Q: The target is the ribonuclease VapC from Thermoprotei: MYRKWIYVDVNVLYYFFTAHPEYGEGSRELIKKYAGRLATSALTAWLLYVLTRNEGIVEATRDLTTLLPLDVEVLNKAKRLNKPRDFEDRIHLATMQIYGIDTILSNDGDFDEAGVQRIAPRRKGE

The starting minibinder is: ETKEEKSRKLAKGEDLDNFEEIYEPNDAVIYKDENGNYYLKAKDAPFPLVLTKEEAEEYIKQYKKR

In silico complex, binder last:
Amino acid sequence: MYRKWIYVDVNVLYYFFTAHPEYGEGSRELIKKYAGRLATSALTAWLLYVLTRNEGIVEATRDLTTLLPLDVEVLNKAKRLNKPRDFEDRIHLATMQIYGIDTILSNDGDFDEAGVQRIAPRRKGE
Amino acid sequence: ETKEEKSRKLAKGEDLDNFEEIYEPNDAVIYKDENGNYYLKAKDAPFPLVLTKEEAEEYIKQYKKR
């Protein structure tokens, strides 16, 4: 069975879970629009825990997305990539490449130079 | 009880019914329980985040500026 995944970056999930005053509504809209098709990295769940110190956010992320593994293959692929500049972002990109995902929900414009389609959350009032 | 311990209990399905709603911005509700713990429930999120008092105050401050 074939399924086309949409990758979700940590910032969109963070804005959603924290009801961010500027991007929370836009992030919620994207999460709902792509419900059932969202994937992200196990790294994303860990980062959300670090950012919020809420252990339950890991389970919430698993409820909303398919968590893709973070392993040596992903890390080695990320090391070989040149863009985006941040290593964390290259882990997201490497994960997308391994699973054939071409679209990312992200507020990080650095993905625009990485050969994937980026969909950003709208700002409040836009 | 730490924020992490409380968050773990919530992830296991413990009840929030005894909480006072203290602030309701557009896409969230902030609660306070009898023990002084704070919670943020974002709209459509599967469960709330436990907040420190300082975090809850900062969220309310940011929302009021809007």

All structures and binding outcomes here are computed predictions, not measurements.

Is the interaction with the target likely to be reinforced by the binder mutation D44G?

A: No, it is likely left about as is. The binder's loop residue Asp44 forms salt bridges with target Arg28 and Lys32 and rests against Phe16, whereas glycine only grazes Phe16. The contacts don't explain why this loss is tolerated. The starting design remains the current lead.

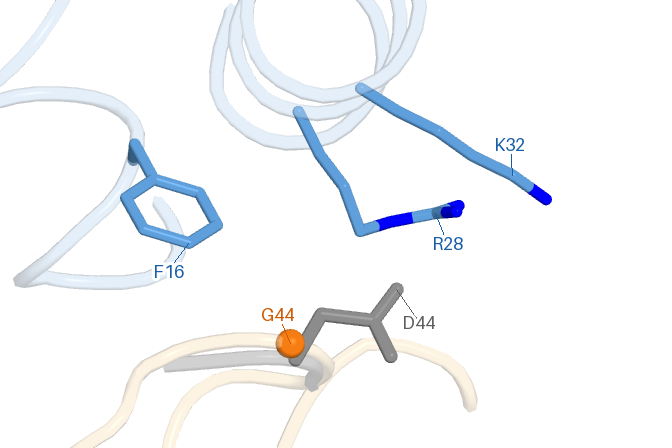
D44G is shown by target Phe16, Arg28 and Lys32, with the old residue gray, the new one orange and the target's residues blue. Here and below, any dashes link polar atoms that lie close in one sampled model; only those that persist from model to model count as bonds in the text.

Q: Does A42Y reduce the binder's affinity?

A: Yes, it reduces predicted affinity. Ala42, on the binder's third strand, sits against target Phe17 and Ala19. The variant cannot be placed reliably, perhaps because the ring lacks room.

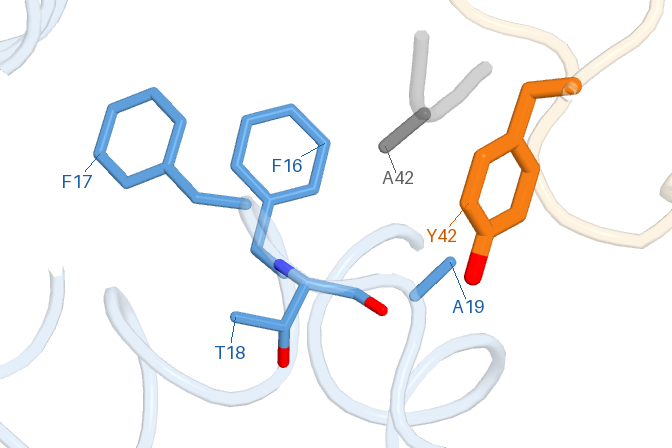
A42Y is overlaid on the earlier pose, near target Phe17 and Ala19.

Q: How would you characterise the outcome of P46M?

A: Binding is predicted to be impaired. The binder's Pro46 lies against target helix residues Ala60 and Leu64. Methionine leaves the binding mode uncertain, suggesting that this loop needs proline's compactness or rigidity.

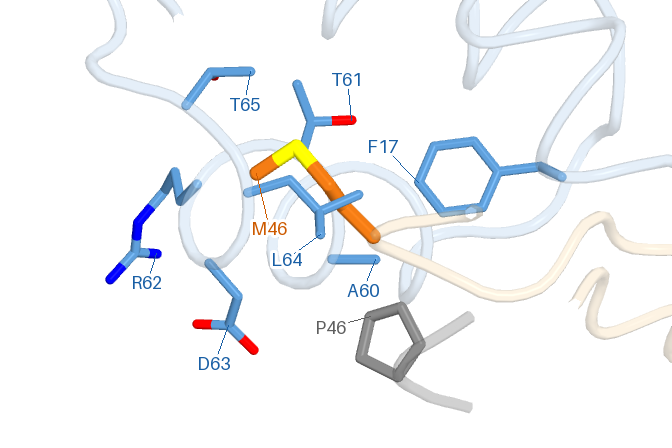
P46M is overlaid on the earlier pose, near target Ala60, Asp63 and Leu64.

Q: Is binding enhanced by L49T?

A: No, predicted binding is diminished. Leu49, on the binder's fourth strand, touches target Phe17, Thr18, Asn54 and Ile57. No dependable complex emerges with threonine, which may be too short and polar for this partly hydrophobic patch.

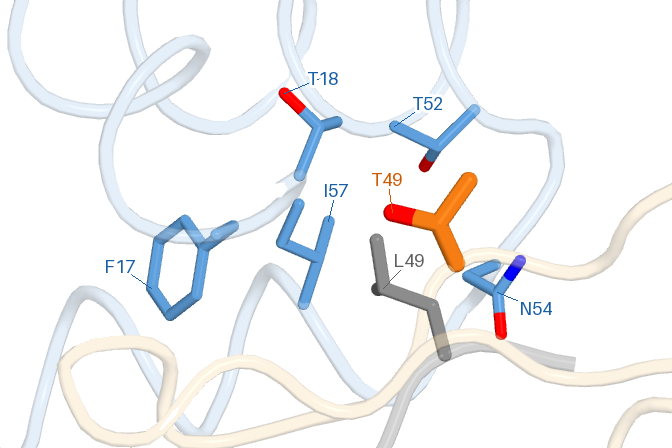
L49T is overlaid on the earlier pose, near target Phe17, Thr18, Asn54 and Ile57.

Q: Does L49M weaken the interaction?

A: Yes, it weakens the modelled interaction, and the binder's placement is again uncertain. Methionine is hydrophobic too, so leucine's branched shape probably matters here.

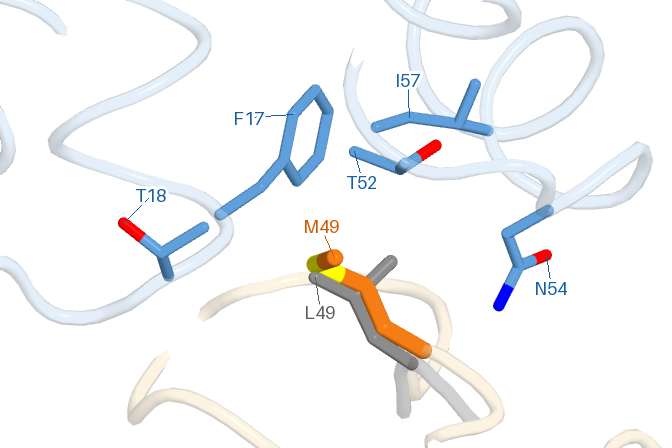
L49M is shown with target Phe17, Thr18, Asn54 and Ile57.

Q: Is A11R likely to reinforce the interaction?

A: No, it likely undermines it. Ala11, in the binder's first helix, has no consistent contact with the target, and the variant has no reliable placement. The contacts offer no explanation.

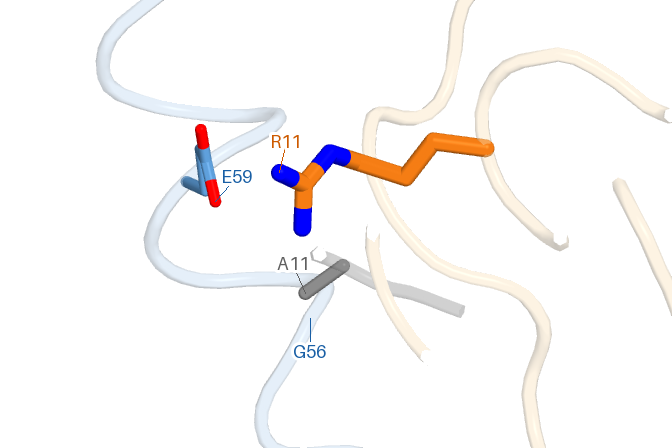
A11R is overlaid on the earlier pose, near target Gly56 and Glu59.

Q: Does A11G reduce affinity?

A: No, it raises predicted affinity, and this variant becomes the current lead. Like alanine, glycine makes no lasting target contact, while binder Tyr59 loses touch with target Thr18. Neither observation accounts for the gain.

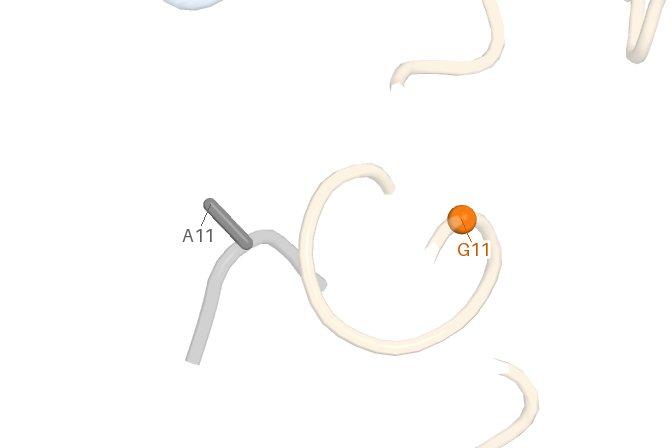
A11G is shown with the old binder laid onto the new pose and no target residue close enough to draw.

Q: What is the binding outcome of D27F?

A: Predicted binding improves, and the mutation joins A11G in the current lead. The binder's loop residue Asp27 only brushes target Ala19, Gly24 and Glu25. Phenylalanine settles against these and His20, plausibly filling space while removing a negative charge near Glu25. Binder Tyr59 regains target Thr18, though binder Asp44 stops packing against target Lys32.

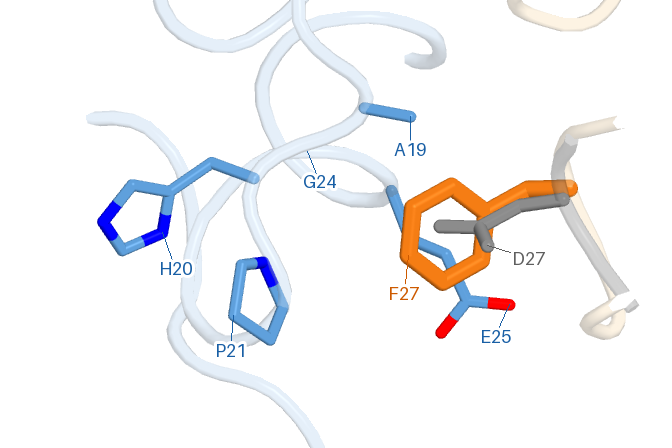
D27F is shown with target Ala19, His20, Gly24 and Glu25.

Q: Is binding enhanced by P48V?

A: Yes, predicted binding is greatly enhanced, so the current lead becomes A11G/D27F/P48V. The binder's loop residue Pro48 has no stable target contact, but Val48 makes a backbone hydrogen bond to target Asn54. Replacing proline frees a backbone amide and may let the loop settle better. Binder Leu40 and Phe47 gain contact with target Ala19 and Phe17, respectively, and binder Lys43 trades a like-charge encounter with target Arg28 for a backbone hydrogen bond. Binder Asp44 and Leu49 lose their respective contacts with target Phe16 and Phe17.

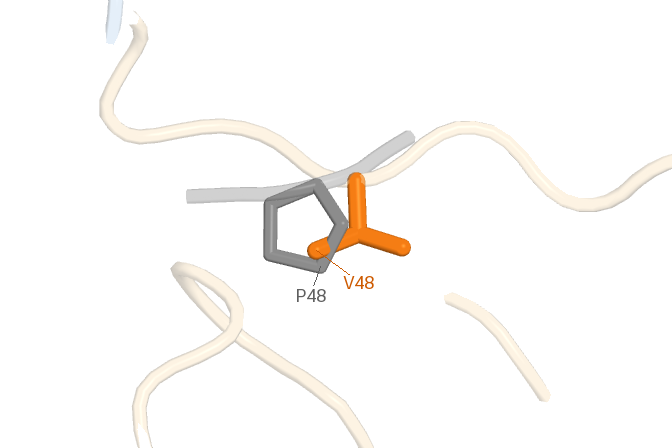
P48V is shown with no target residue close enough to draw.

Q: Does D44S weaken the interaction?

A: Yes, the predicted interaction weakens sharply. Serine cannot keep the salt bridges to target Arg28 and Lys32, and no clear binding mode emerges. Since glycine is tolerated in the starting design, either the bridges matter more in this background or glycine's flexibility compensates in a way serine cannot.

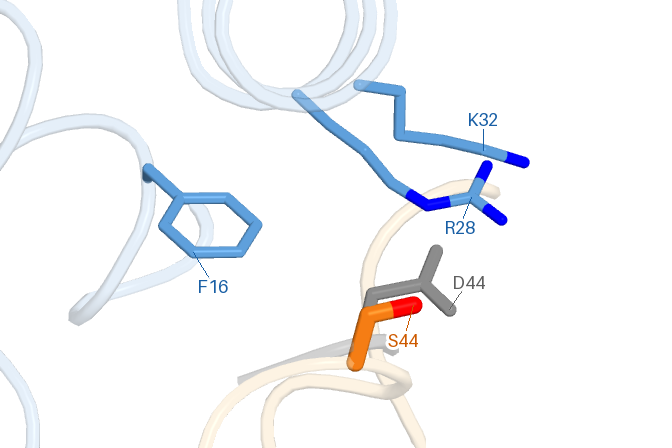
D44S is overlaid on the earlier pose, near target Phe16, Arg28 and Lys32.

Q: Is Y63L likely to reinforce the interaction?

A: No, it likely undermines it severely. Tyr63, in the binder's second helix, hydrogen-bonds to the backbone of target Ala19, leans on Pro21 and makes a backbone hydrogen bond to Lys124. The variant's placement is unreliable, plausibly because leucine lacks both ring and hydroxyl.

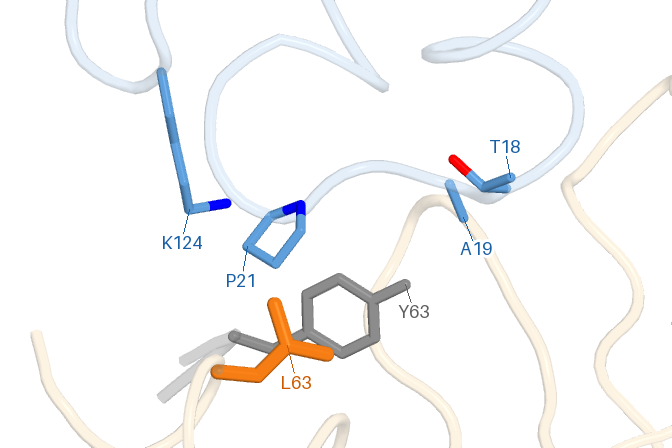
Y63L is shown with target Ala19, Pro21 and Lys124.

Q: Does P46Y reduce affinity?

A: Yes, predicted affinity falls steeply. Binder Pro46 nestles against target Ala60, Asp63 and Leu64, while tyrosine merely skims Ala60 and Asp63. Binder Val48 loses its bond to target Asn54, although binder Glu4 also escapes the like charge of target Glu55. As with methionine, a larger residue seems a poor substitute for proline.

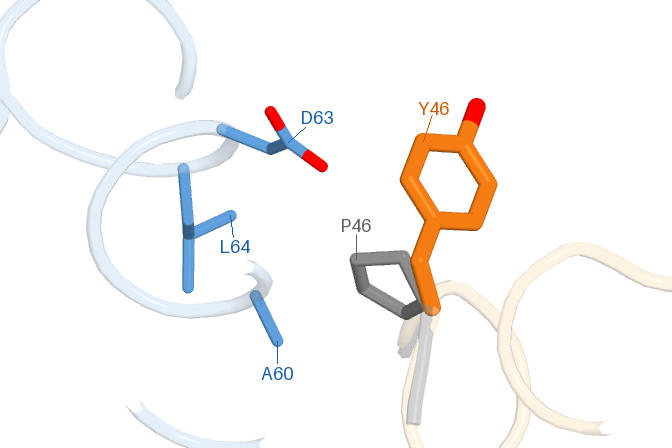
P46Y is shown with target Ala60, Asp63 and Leu64.

Q: How would you characterise Y59F?

A: Predicted binding is greatly impaired. Tyr59, in the binder's second helix, touches target Thr18 and Pro21 and hydrogen-bonds to the Thr18 backbone. Removing just the hydroxyl leaves the complex uncertain, which suggests that this bond is important.

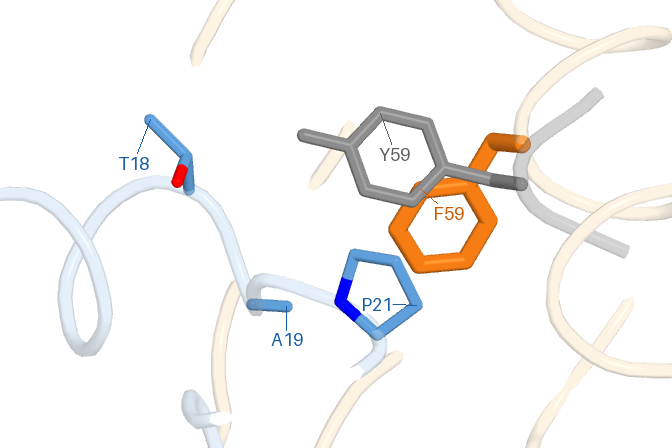
Y59F is shown with target Thr18, Ala19 and Pro21.

Q: Is binding enhanced by F27E?

A: No, it is expected to be much diminished. Binder Phe27 covers target Ala19, Gly24 and Glu25. Of these, glutamate keeps only Glu25, whose charge it shares, and it adds a salt bridge to target Arg28. Among other shifts, binder Leu40 loses target Ala19, and binder Lys43 loses its bond to target Arg28. As with aspartate, poorer packing and repulsion probably count against an acid here.

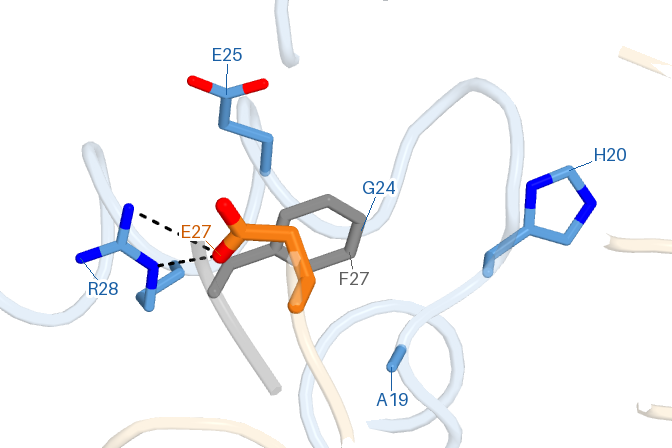
F27E is shown with target Ala19, Gly24, Glu25 and Arg28.

Q: Does E4Q weaken the interaction?

A: Yes, it weakens the computed interaction. Glu4, in the binder's first helix, rests on target Arg53 near the like-charged Glu55. Glutamine contacts target Asn54 and Glu55 instead, and binder Pro46 loses target Leu64. The lost contacts may outweigh any relief from repulsion.

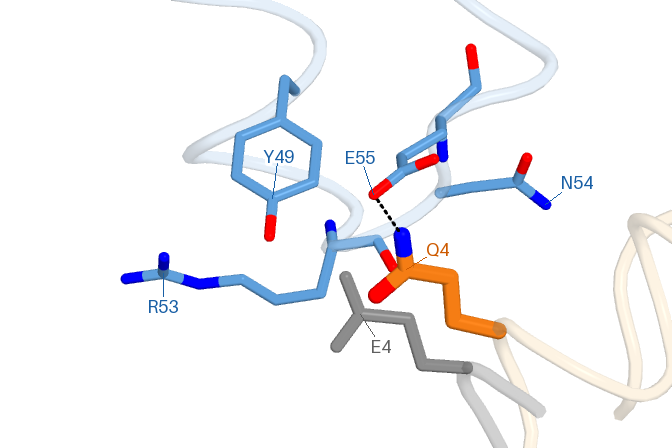
E4Q is shown with target Arg53, Asn54 and Glu55.

Q: Is G11A likely to reinforce the interaction?

A: Yes, it likely does, and the current lead becomes D27F/P48V. Neither residue consistently touches the target. Binder Ala42 gains target Phe16, binder Glu4 is no longer close to target Glu55, and binder Val48 loses its bond to target Asn54. Alanine generally suits helices, but the earlier trial favors glycine, so the effect seems to depend on background in a way the contacts don't explain.

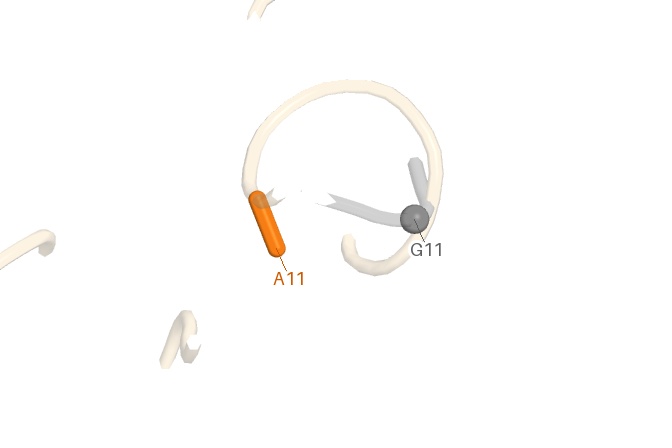
G11A is shown with the old binder laid onto the new pose and no target residue close enough to draw.

Q: Does L40R reduce affinity?

A: Yes, it greatly reduces predicted affinity. Leu40, on the binder's third strand, lies against target Thr18 and Ala19. Arginine gives no trustworthy placement, probably being too long and charged for this spot.

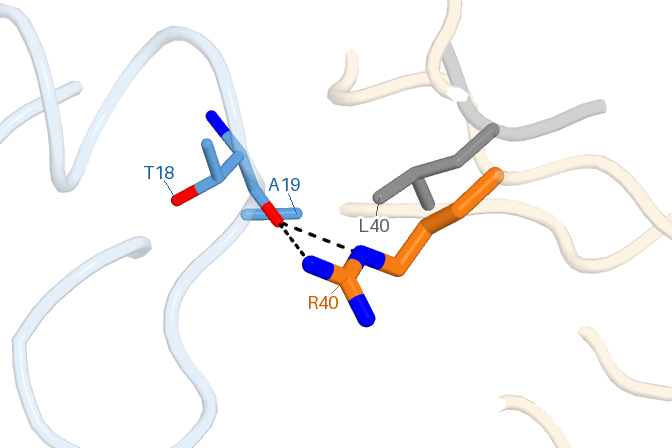
L40R is shown with target Thr18 and Ala19.

Q: What is the binding outcome of N26Y?

A: Modelled binding is impaired. The binder's loop residue Asn26 hardly reaches target Glu25 and Arg28, while tyrosine presses against Glu25. The added contact doesn't explain the decline.

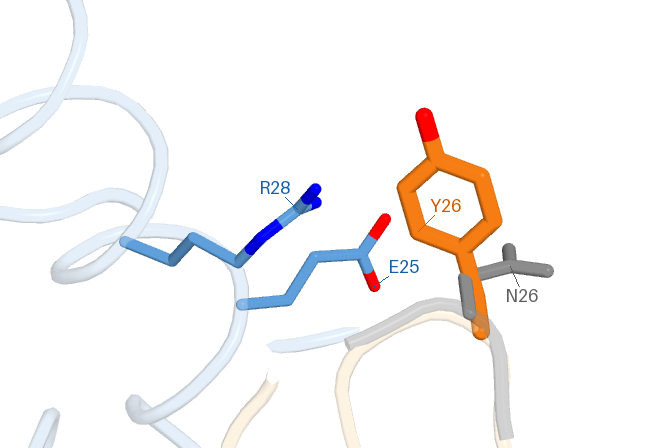
N26Y is shown with target Glu25 and Arg28.

Q: Which design ranks highest overall?

A: D27F/P48V does, with a confidently modelled interface and far better predicted binding than the start. Its sequence is: ETKEEKSRKLAKGEDLDNFEEIYEPNFAVIYKDENGNYYLKAKDAPFVLVLTKEEAEEYIKQYKKR

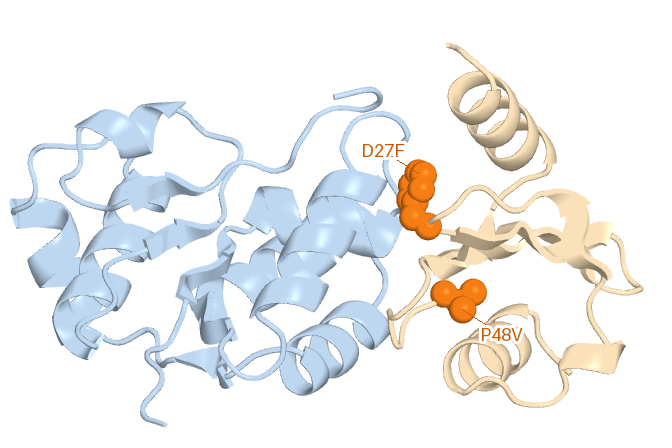
The whole complex shows the target in pale blue and the binder in pale orange, with the D27F/P48V side chains as orange spheres.

Q: What does this target want from a binder?

A: The predictions favor close hydrophobic packing around target Phe16 through Ala19, supplied by binder Leu40, Phe47 and the small Ala42 and Ala45. They favor phenylalanine at binder position 27, against target Ala19, Gly24 and Glu25, and proline at 46, against target Ala60 and Leu64. At binder position 48 they prefer valine to proline, perhaps for loop shape, since its hydrogen bond is absent from the best design.

Polar anchors complete the modelled interface. Binder Tyr59 and Tyr63 bond to the target backbone at Thr18 and Ala19 while resting on Pro21, and binder Asp44 pairs with target Arg28 and Lys32. Backbone hydrogen bonds also link binder Lys43 to target Arg28, and the binder's C-terminal end to target Lys124.

In the binder, the predictions disfavor acids at 27, bulky replacements at 26, 42 and 46, arginine at 11 or 40, glutamine at 4, serine at 44, and loss of either anchoring tyrosine. They also disfavor threonine or methionine in place of Leu49, at least in the starting design.